# Fitting an antibody to a MerR regulator

The target was a DNA-binding transcriptional regulator of the MerR family from Actinomycetota, or possibly one domain of it. The site lay on a short helix near its N-terminus, the loop after that, and a second helix further along. The binder was an antibody Fv.

Target sequence: MSPLPFDDPAAPLYSVGQVAGMLAVQPAFLRRLDTHAVVSPARSDGGQRRYSRHQVEQLQQVCALVDEGVTLPGVRHVLGLRARVAELEAEVARLRRR

Starting antibody: VH: QVQLQESGPGLVKPSETLSLTCTVSGGSISSRRYRWGWIRQPPGKGLEWIGSISYNGWTQYNPSLKSRVTISVDTSKNQFSLKMNSMTAADTAVYYCARMDLKLGRGSGFSLHIVFDYWGQGTLVTVSS VL: QSALTQPPSVSGAPGQRVAISCTGSSAKTAGYTSAHWYQQLPRTAPKLLIYGNSNRPSGVPDRFSGSQSGTSASLVITGLQPEDEADYFCQSFSLSLNKRVFGTGTKVTVL

Computed backbone of the complex, before any changes:
């Protein structure tokens, strides 16, 4: 509802149509991102794509990069590198606490 | 600085089709970043989103209006347009075109937001016999 | 009709604080995304005031602030000025209706 109902950012709650509407992009574009392994949502019992809040945040990054002219393979690399940086930053923070 | 200007007839007869055009200056309508929307406001009332067109030509429509609305783009004239069939008195309103931008924000929840950041001045369309 | 409800009007004297609520219907069950706020001065087009619940674009005075809690978003104007007299609309995306929705609008009167 409103932003409230979900504490679990990994729960697969949003349909292709909802995400497409939210981001003002074609559903076909979202399906292409899945095909190219850029963002791969879970599937419902009926086989329908379901995106988590975390994946919607990733799609926001994807839209920004595509808007800058980055190709889909490039987008996948940038997302991978950002994830690795986040992991390393978390590890550094953990080590500095000791 | 981007500017938007609506043009079209101010008077439409019942059952006829409204046709409005929005001319964009100071920016390109085919920019990958922006979407282009139509919003209306009956006199003294609130705002209603009609629909929008994405940088790649894909349209979104308000489900309550979509059966009679078509939004299109003419890149050679840097314009986008609204057609609305079967006009009635209830469709009398000021019609705005607007640019839709992706903005980053802080806070809980989603970080990227589609907002209407630049609006045309609006054009009154009256539906009357 | 809109599913985002705002009070029809609020008023305050110069220097006072006013708050405007924007409430989504819980009967719809699917939520709204973040709230955005637009100011519409008399006989002019709306202008973006707040986006993503609480973010101010460049040029918007810091006496305007926004927040969200539950199914409700709020716009607060502190230090109310005569030029703040306008209509204010919230706006969000309805996941259940799959559309962009404006609130019913609030007229702010400066006494």
């Amino acid at each position: 509802m409103s932003p409230l109902p979900f504490d679990d950012p990994a729960a697969p709650l949003y349909s292709v149509g909802q995400v497409a509407g939210m981001l003002a992009v074609q559903p076909a574009f979202l399906r292409r991102l899945d095909t190219h392994a850029v963002v791969s949502p879970a599937r419902s019992d009926g086989g329908q794509r379901r995106y988590s809040r975390h994946q919607v945040e990733q799609l926001q990054q994807v839209c920004a990069l595509v808007d800058e002219g980055v190709t889909l393979p490039g987008v996948r690399h940038v997302l991978g590198l950002r994830a690795r940086v986040a992991e390393l930053e978390a590890e550094v923070a953990r080590l500095r606490r000791r | 600085q981007v500017q938007l200007q609506e043009s079209g007839p101010g008077l439409v007869k019942p059952s006829e089709t409204l046709s409005l055009t929005c001319t964009v200056s100071g920016g390109s309508i085919s920019s990958r970043r922006y979407r282009w929307g139509w919003i209306r406001q009956p006199p003294g009332k609130g705002l209603e989103w009609i629909g929008s067109i994405s940088y790649n030509g894909w349209t979104q429509y308000n489900p309550s209006l979509k059966s009679r609305v078509t939004i299109s783009v003419d890149t050679s004239k840097n314009q986008f347009s609204l057609k609305m069939n079967s006009m009635t008195a209830a469709d009398t309103a000021v019609y705005y075109c607007a640019r839709m931008d992706l903005k980053l924000g802080r806070g809980s929840g989603f970080s990227l937001h589609i907002v209407f950041d630049y609006w045309g001045q609006g054009t009154l369309v009256t539906v009357s016999s | 009709q809109s599913a985002l409800t705002q009070p029809p009007s609020v008023s305050g004297a110069p220097g006072q604080r006013v708050a405007i609520s924007c409430t989504g219907s819980s009967a719809k069950t699917a939520g709204y995304t973040s709230a955005h706020w637009y100011q519409q001065l008399p006989r002019t087009a709306p202008k973006l005031l707040i986006y993503g619940n609480s973010n101010r674009p460049s040029g918007v005075p810091d006496r305007f602030s926004g927040s969200q809690s539950g199914t409700s978003a709020s716009l607060v104007i502190t230090g109310l000025q005569p030029e703040d007299e306008a209509d204010y609309f919230c706006q969000s995306f309805s996941l259940s209706l799959n559309k962009r929705v404006f609130g019913t609008g609030t007229k702010v009167t400066v006494l």

Heavy-chain residues carry the prefix H: and light-chain residues L:, numbered sequentially along each chain; unprefixed residues belong to the target. A script chose the substitutions, and each mutant was compared with the incumbent, the best design up to that point. All structures and binding effects here were computed, and none is an experimental measurement.

## The light chain at Gly21 and Met22

The first mutant combined L:S26N with L:F93D. L:Ser26, in CDR-L1, had no steady target contact, while L:Phe93, in CDR-L3, rested against Gly21 and Met22. It scored far below the incumbent, and no reliable pose emerged. Putting a charge against methionine may have been costly, but the pair's effects could not be separated.

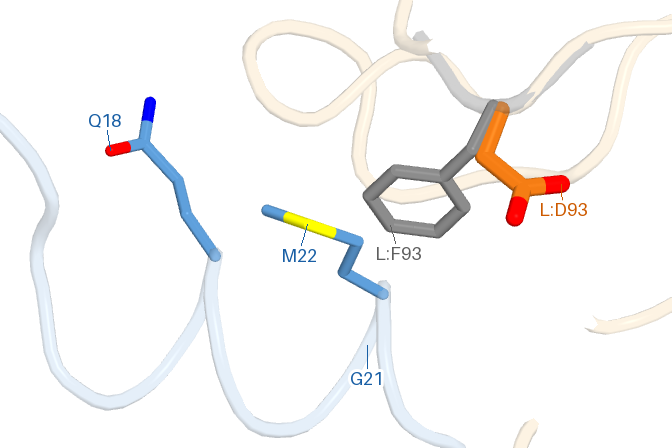
L:F93D overlaid on the earlier pose near Gln18, Gly21 and Met22, with the old side chain gray, the new one orange and target residues blue. These views use one predicted model apiece and draw its polar contacts as dashes; a bond that most other predictions lack is treated as absent in the text.

Next, L:F93L alone replaced the same ring over Gly21 and Met22. This was a far poorer predicted binder, again without a trustworthy pose. Leucine is also hydrophobic, so the patch probably needed phenylalanine's size or flat face.

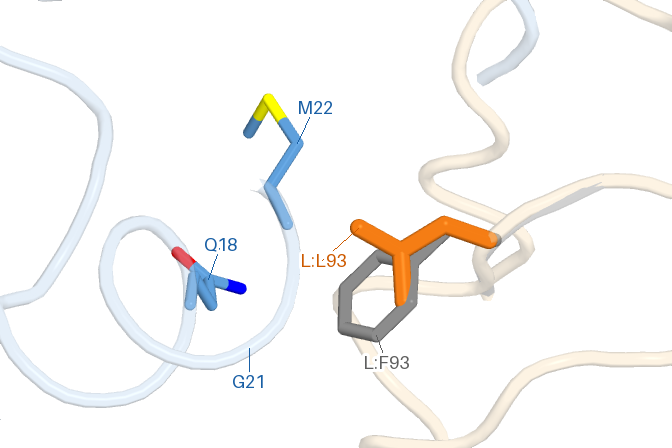
L:F93L overlaid on the earlier pose near Gln18, Gly21 and Met22.

## CDR-H3 beside Ala64

H:L102W changed a leucine that made no consistent contact with the target. The mutant scored above the starting design and became the incumbent. Tryptophan packed on Ala64, probably reaching surface that leucine could not, although H:Arg32, H:Phe110 and L:Leu95 each gave up some packing.

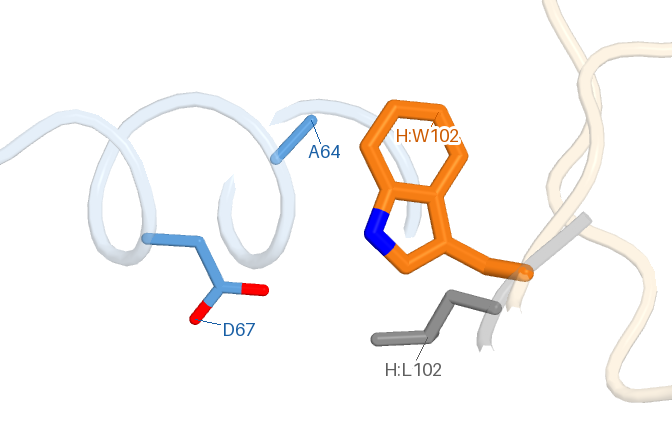
H:L102W with Ala64 and Asp67.

## Around the Gly17–Pro27 stretch

H:R35Y came paired with L:Y32H. H:Arg35, in CDR-H1, packed on Ala24 and hydrogen-bonded to its backbone; L:Tyr32 had no steady contact. The result was a far poorer predicted binder. The pose shifted, and H:Tyr35 kept the packing without the hydrogen bond, while L:His32 made no lasting contact. That lost bond was a plausible cause, though either substitution could have contributed.

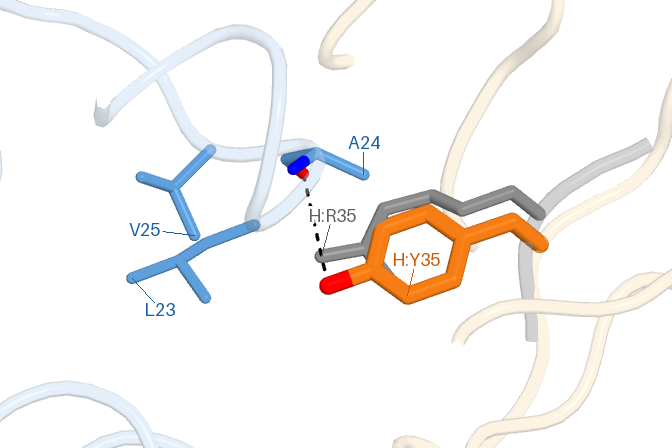
H:R35Y with Leu23, Ala24 and Val25.

L:N98Y enlarged a CDR-L3 residue that only grazed Gly17, Gln18 and Gly21. It scored below the incumbent. Tyrosine packed on Gly17 and Gln18, and some packing returned elsewhere, so the contacts did not explain the loss.

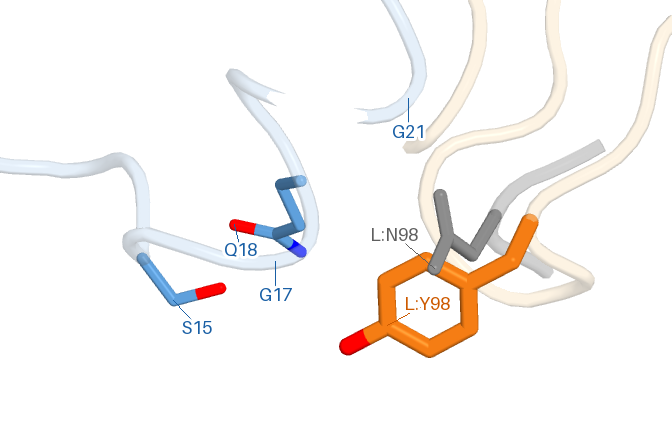
L:N98Y with Ser15, Gly17, Gln18 and Gly21.

In CDR-H2, H:W58Y replaced a tryptophan lying against Gln26. Predicted binding was about unchanged, and the incumbent stayed. Tyrosine packed along Val25, Gln26 and Pro27 and hydrogen-bonded to the Val25 backbone, apparently an even trade for the larger ring.

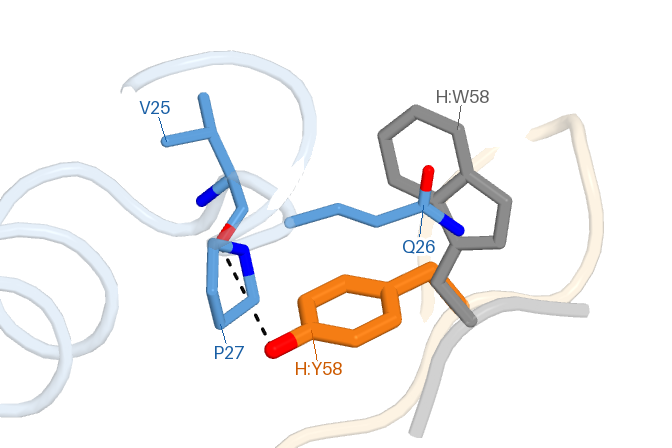
H:W58Y with Val25, Gln26 and Pro27.

## CDR-H3 along the Gln60 helix

H:L112Y altered a leucine that packed on Gln60 and hydrogen-bonded to it through its own backbone. This was a better predicted binder and took over as incumbent. Tyrosine kept those contacts, extended over Gln61, Ala64 and Arg82, and hydrogen-bonded to Arg82. A ring with a polar tip likely suited this mixed surface. Elsewhere, H:Arg35 gained a salt bridge to Asp67, H:Trp102 packed on Asp67, and H:Ser108 hydrogen-bonded to Glu89.

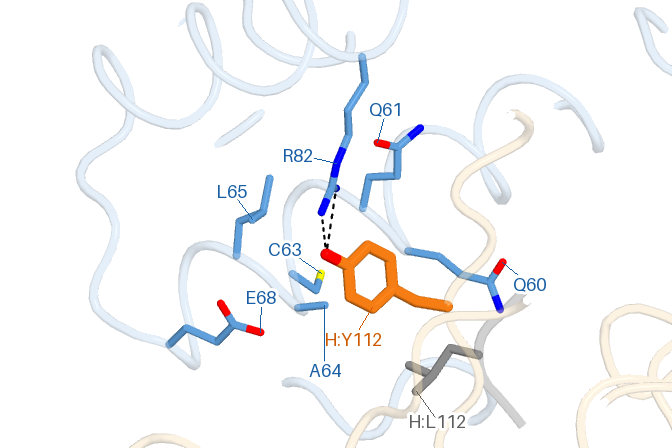
H:L112Y with Gln60, Gln61, Ala64, Arg82 and neighboring residues.

H:W102F and H:F110Y were then made together. By now H:Trp102 touched Leu23, Gln60, Cys63, Ala64 and Asp67, with a hydrogen bond to Asp67, while H:Phe110 lay on Arg82 and Val85. The pair scored below the incumbent. H:Phe102 reached only Cys63, H:Tyr110 packed on Gln61 and Arg82, and H:Tyr112 lost its Arg82 packing. The reduced coverage at H:102 was the likelier cause, though it was not isolated here.

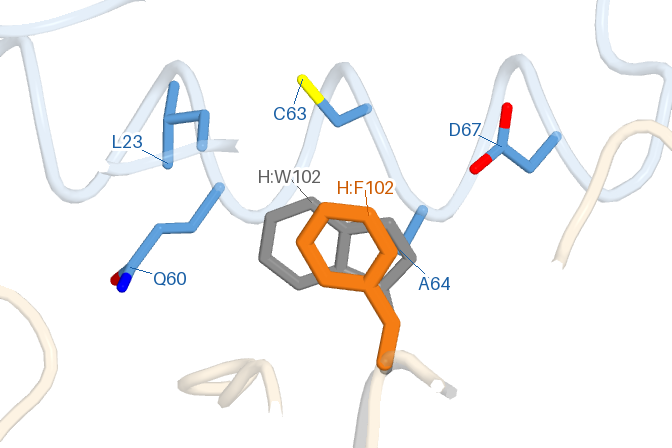
H:W102F with Leu23, Gln60, Cys63, Ala64 and Asp67.

Another mutant joined H:F110P to L:F93N, replacing the rings on Arg82 and Val85 and on Gly21 and Met22, respectively. It fell far below the incumbent. In a shifted pose, proline retained only Arg82 and asparagine only Met22. This fitted the earlier sensitivity of L:Phe93, but proline could also have distorted CDR-H3.

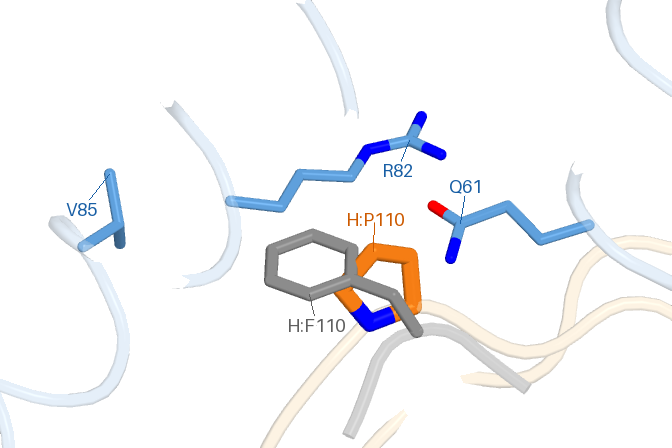
H:F110P with Gln61, Arg82 and Val85.

## CDR-H2 on the Ala24 loop

H:W58H was accompanied by L:G31N. H:Trp58 now covered Ala24, Val25 and Gln26, and L:Gly31 had no steady contact. The mutant scored level with the incumbent, which was retained. The pose moved: histidine touched just Gln26, L:Asn31 found no stable partner, and H:Gln60 switched its hydrogen bond from the backbone of Gly21 to that of Ala20. Broad coverage of this loop seemed dispensable.

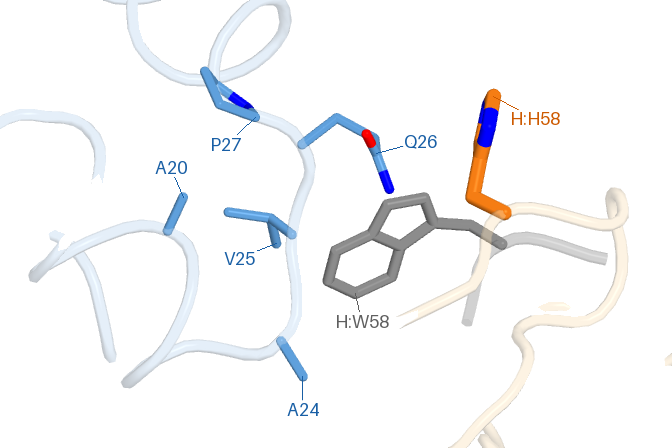
H:W58H with Ala20, Ala24, Val25, Gln26 and Pro27.

H:W58Y was tried again, this time with the tryptophan spanning Ala24 to Gln26. It was neither a better nor a poorer predicted binder, and was not kept. Tyrosine packed on Val25 and Gln26, and H:Gln60 gained a bond to the Ala20 backbone. A smaller ring apparently sufficed.

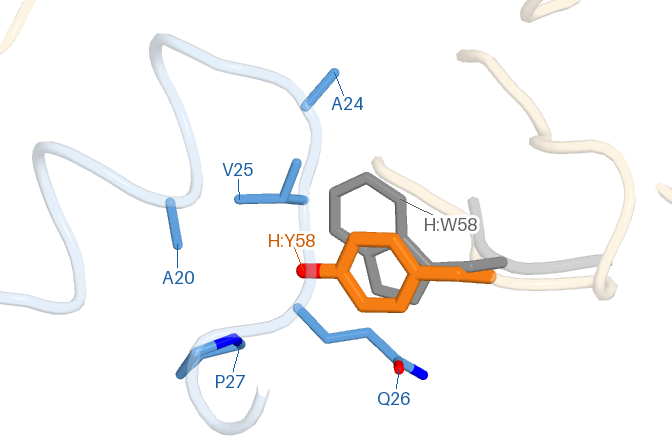
H:W58Y with Ala20, Ala24, Val25, Gln26 and Pro27.

## The CDR3 loops at Asp67 and Gln18

H:W102M, on its own, replaced the tryptophan that bridged Leu23 and the Gln60 helix and hydrogen-bonded to Asp67. It was a poorer predicted binder. Methionine touched only Cys63 and Ala64, and the neighboring H:Tyr112 again lost its Arg82 packing. Like leucine and phenylalanine, methionine lacks the indole's breadth and NH donor, and either might have mattered.

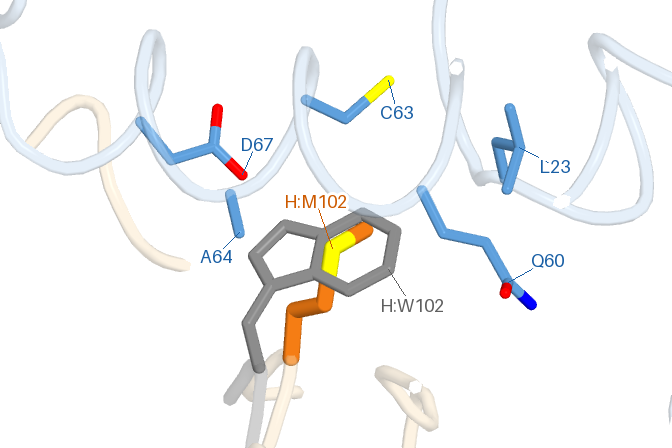
H:W102M with Leu23, Gln60, Cys63, Ala64 and Asp67.

H:F110Y returned alongside L:L95Y. H:Phe110 sat on Arg82 and Val85, and L:Leu95 on Tyr14, Gln18 and Met22. Scoring above the incumbent, this mutant replaced it. H:Tyr110 exchanged Val85 for Gln61, while L:Tyr95 kept leucine's partners and added a hydrogen bond from its backbone to Gln18. A larger ring may have fitted that patch more closely, but neither substitution could claim the gain alone.

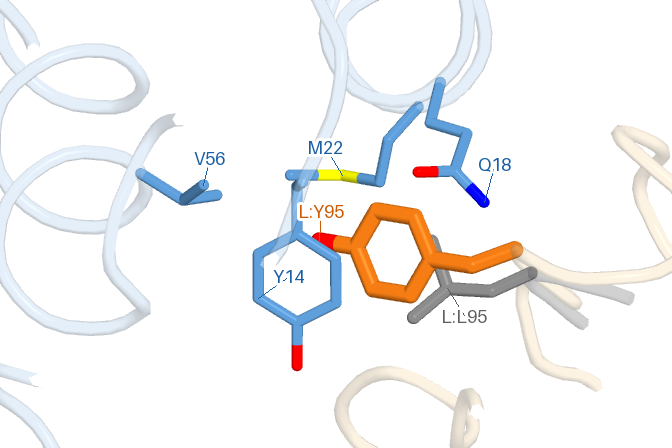
L:L95Y with Tyr14, Gln18, Met22 and Val56.

H:W58Y was next combined with L:Y95F, changing the tryptophan on Ala24 to Gln26 and the tyrosine on Tyr14, Gln18 and Met22. The score held about steady, leaving the incumbent in place. H:Tyr58 packed on Val25 and Gln26, and L:Phe95 preserved all of tyrosine's contacts, including the backbone bond. The hydroxyl at L:95 therefore looked unnecessary.

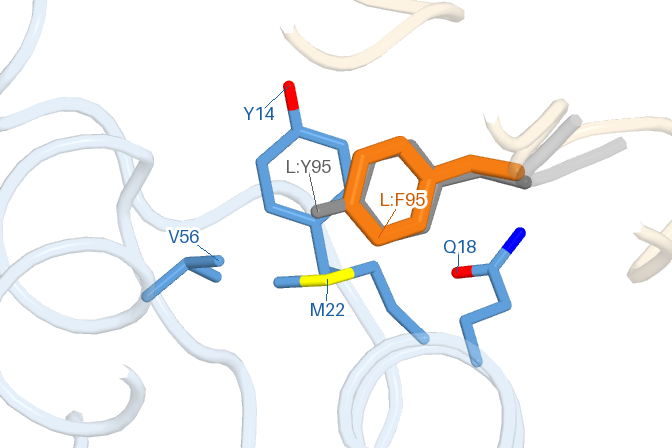
L:Y95F with Tyr14, Gln18, Met22 and Val56.

L:N98S shortened the asparagine that brushed Gly17, Gln18 and Gly21. It made a comparable predicted binder and was not adopted. Serine had no steady contact, and H:Arg32 lost its bond to the Val66 backbone. With tyrosine poorer and serine neutral, L:98 seemed to contribute little while tolerating bulk badly.

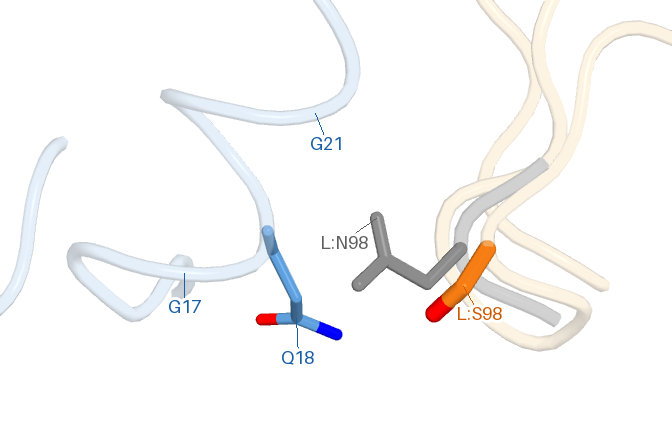
L:N98S with Gly17, Gln18 and Gly21.

## Heavy-chain contacts at Gln60 and Asp67

H:Y112G removed the side chain that lay across Gln60, Gln61, Ala64 and Arg82 and hydrogen-bonded to Arg82. The mutant scored below the incumbent. Glycine maintained backbone hydrogen bonding with Gln60 but none of the packing. The side chain probably added useful contact, and glycine may also have loosened the loop.

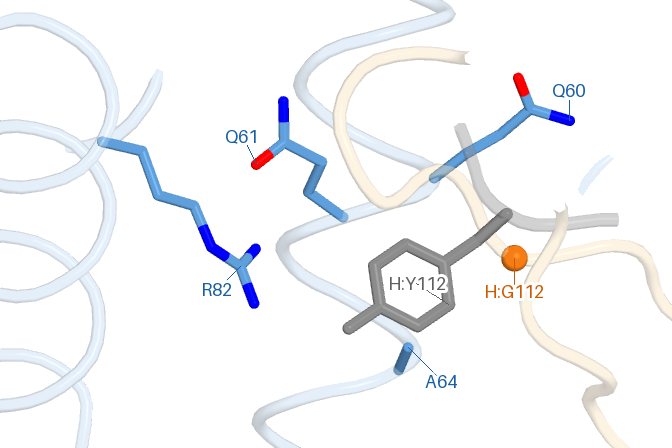
H:Y112G with Gln60, Gln61, Ala64 and Arg82.

H:R35Y, now alone, replaced an arginine that packed on Ala24, bonded to its backbone and formed a salt bridge with Asp67. A poorer predicted binder resulted. Tyrosine packed on both residues and hydrogen-bonded to Asp67, as did H:Tyr55 at Asp67, but the salt bridge and Ala24 bond vanished, along with the bond from H:Gln60 to Gly21. Neutral contacts apparently could not replace arginine's charge and hydrogen-bonding reach.

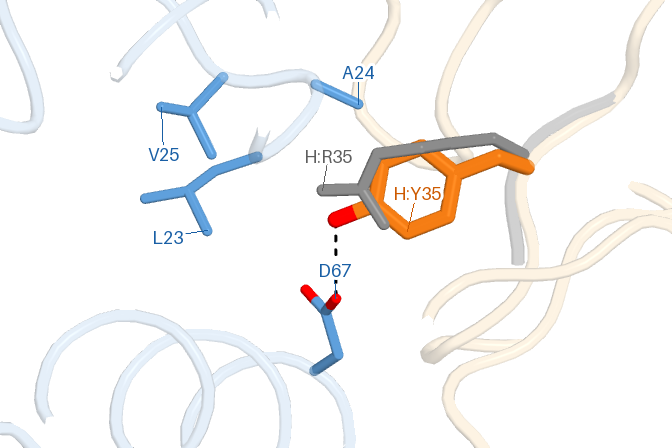
H:R35Y with Leu23, Ala24, Val25 and Asp67.

## What this target wants

The best design carried H:L102W, H:L112Y, H:F110Y and L:L95Y. It was a far better predicted binder than the start, with a confidently modelled interface.

Final antibody: VH: QVQLQESGPGLVKPSETLSLTCTVSGGSISSRRYRWGWIRQPPGKGLEWIGSISYNGWTQYNPSLKSRVTISVDTSKNQFSLKMNSMTAADTAVYYCARMDWKLGRGSGYSYHIVFDYWGQGTLVTVSS VL: QSALTQPPSVSGAPGQRVAISCTGSSAKTAGYTSAHWYQQLPRTAPKLLIYGNSNRPSGVPDRFSGSQSGTSASLVITGLQPEDEADYFCQSFSYSLNKRVFGTGTKVTVL

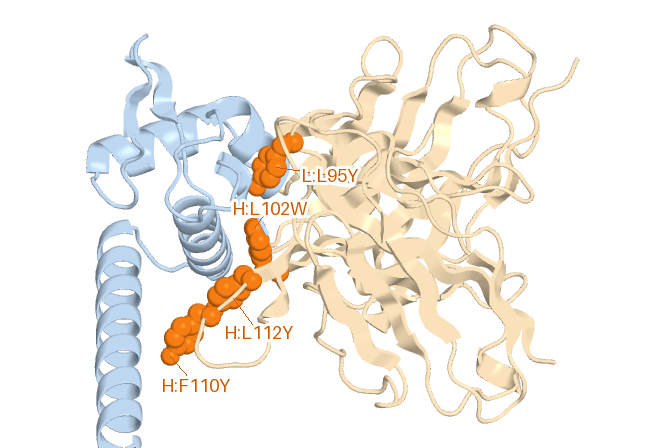
The final complex, with the target pale blue, the binder pale orange and side chains that differ from the start as orange spheres.

The predictions favored large aromatics along the Gln60 helix: tryptophan at H:102, spanning Leu23 to Asp67, and tyrosine at H:112, reaching Arg82. Around Met22 they favored phenylalanine at L:93 and either tyrosine or phenylalanine at L:95, although the gain at L:95 was never separated from tyrosine at H:110.

Arginine was preferred at H:35, linking Ala24 and Asp67. H:Arg32, H:Gln60 and L:Arg100 also hydrogen-bonded to the target's backbone, but were never varied. H:58 accepted several ring types, and L:98 accepted asparagine or serine.

The predictions argued against smaller side chains at H:102 or H:112, losing the ring at L:93, tyrosine at H:35, and bulk at L:98, where extra contact came with poorer predicted binding.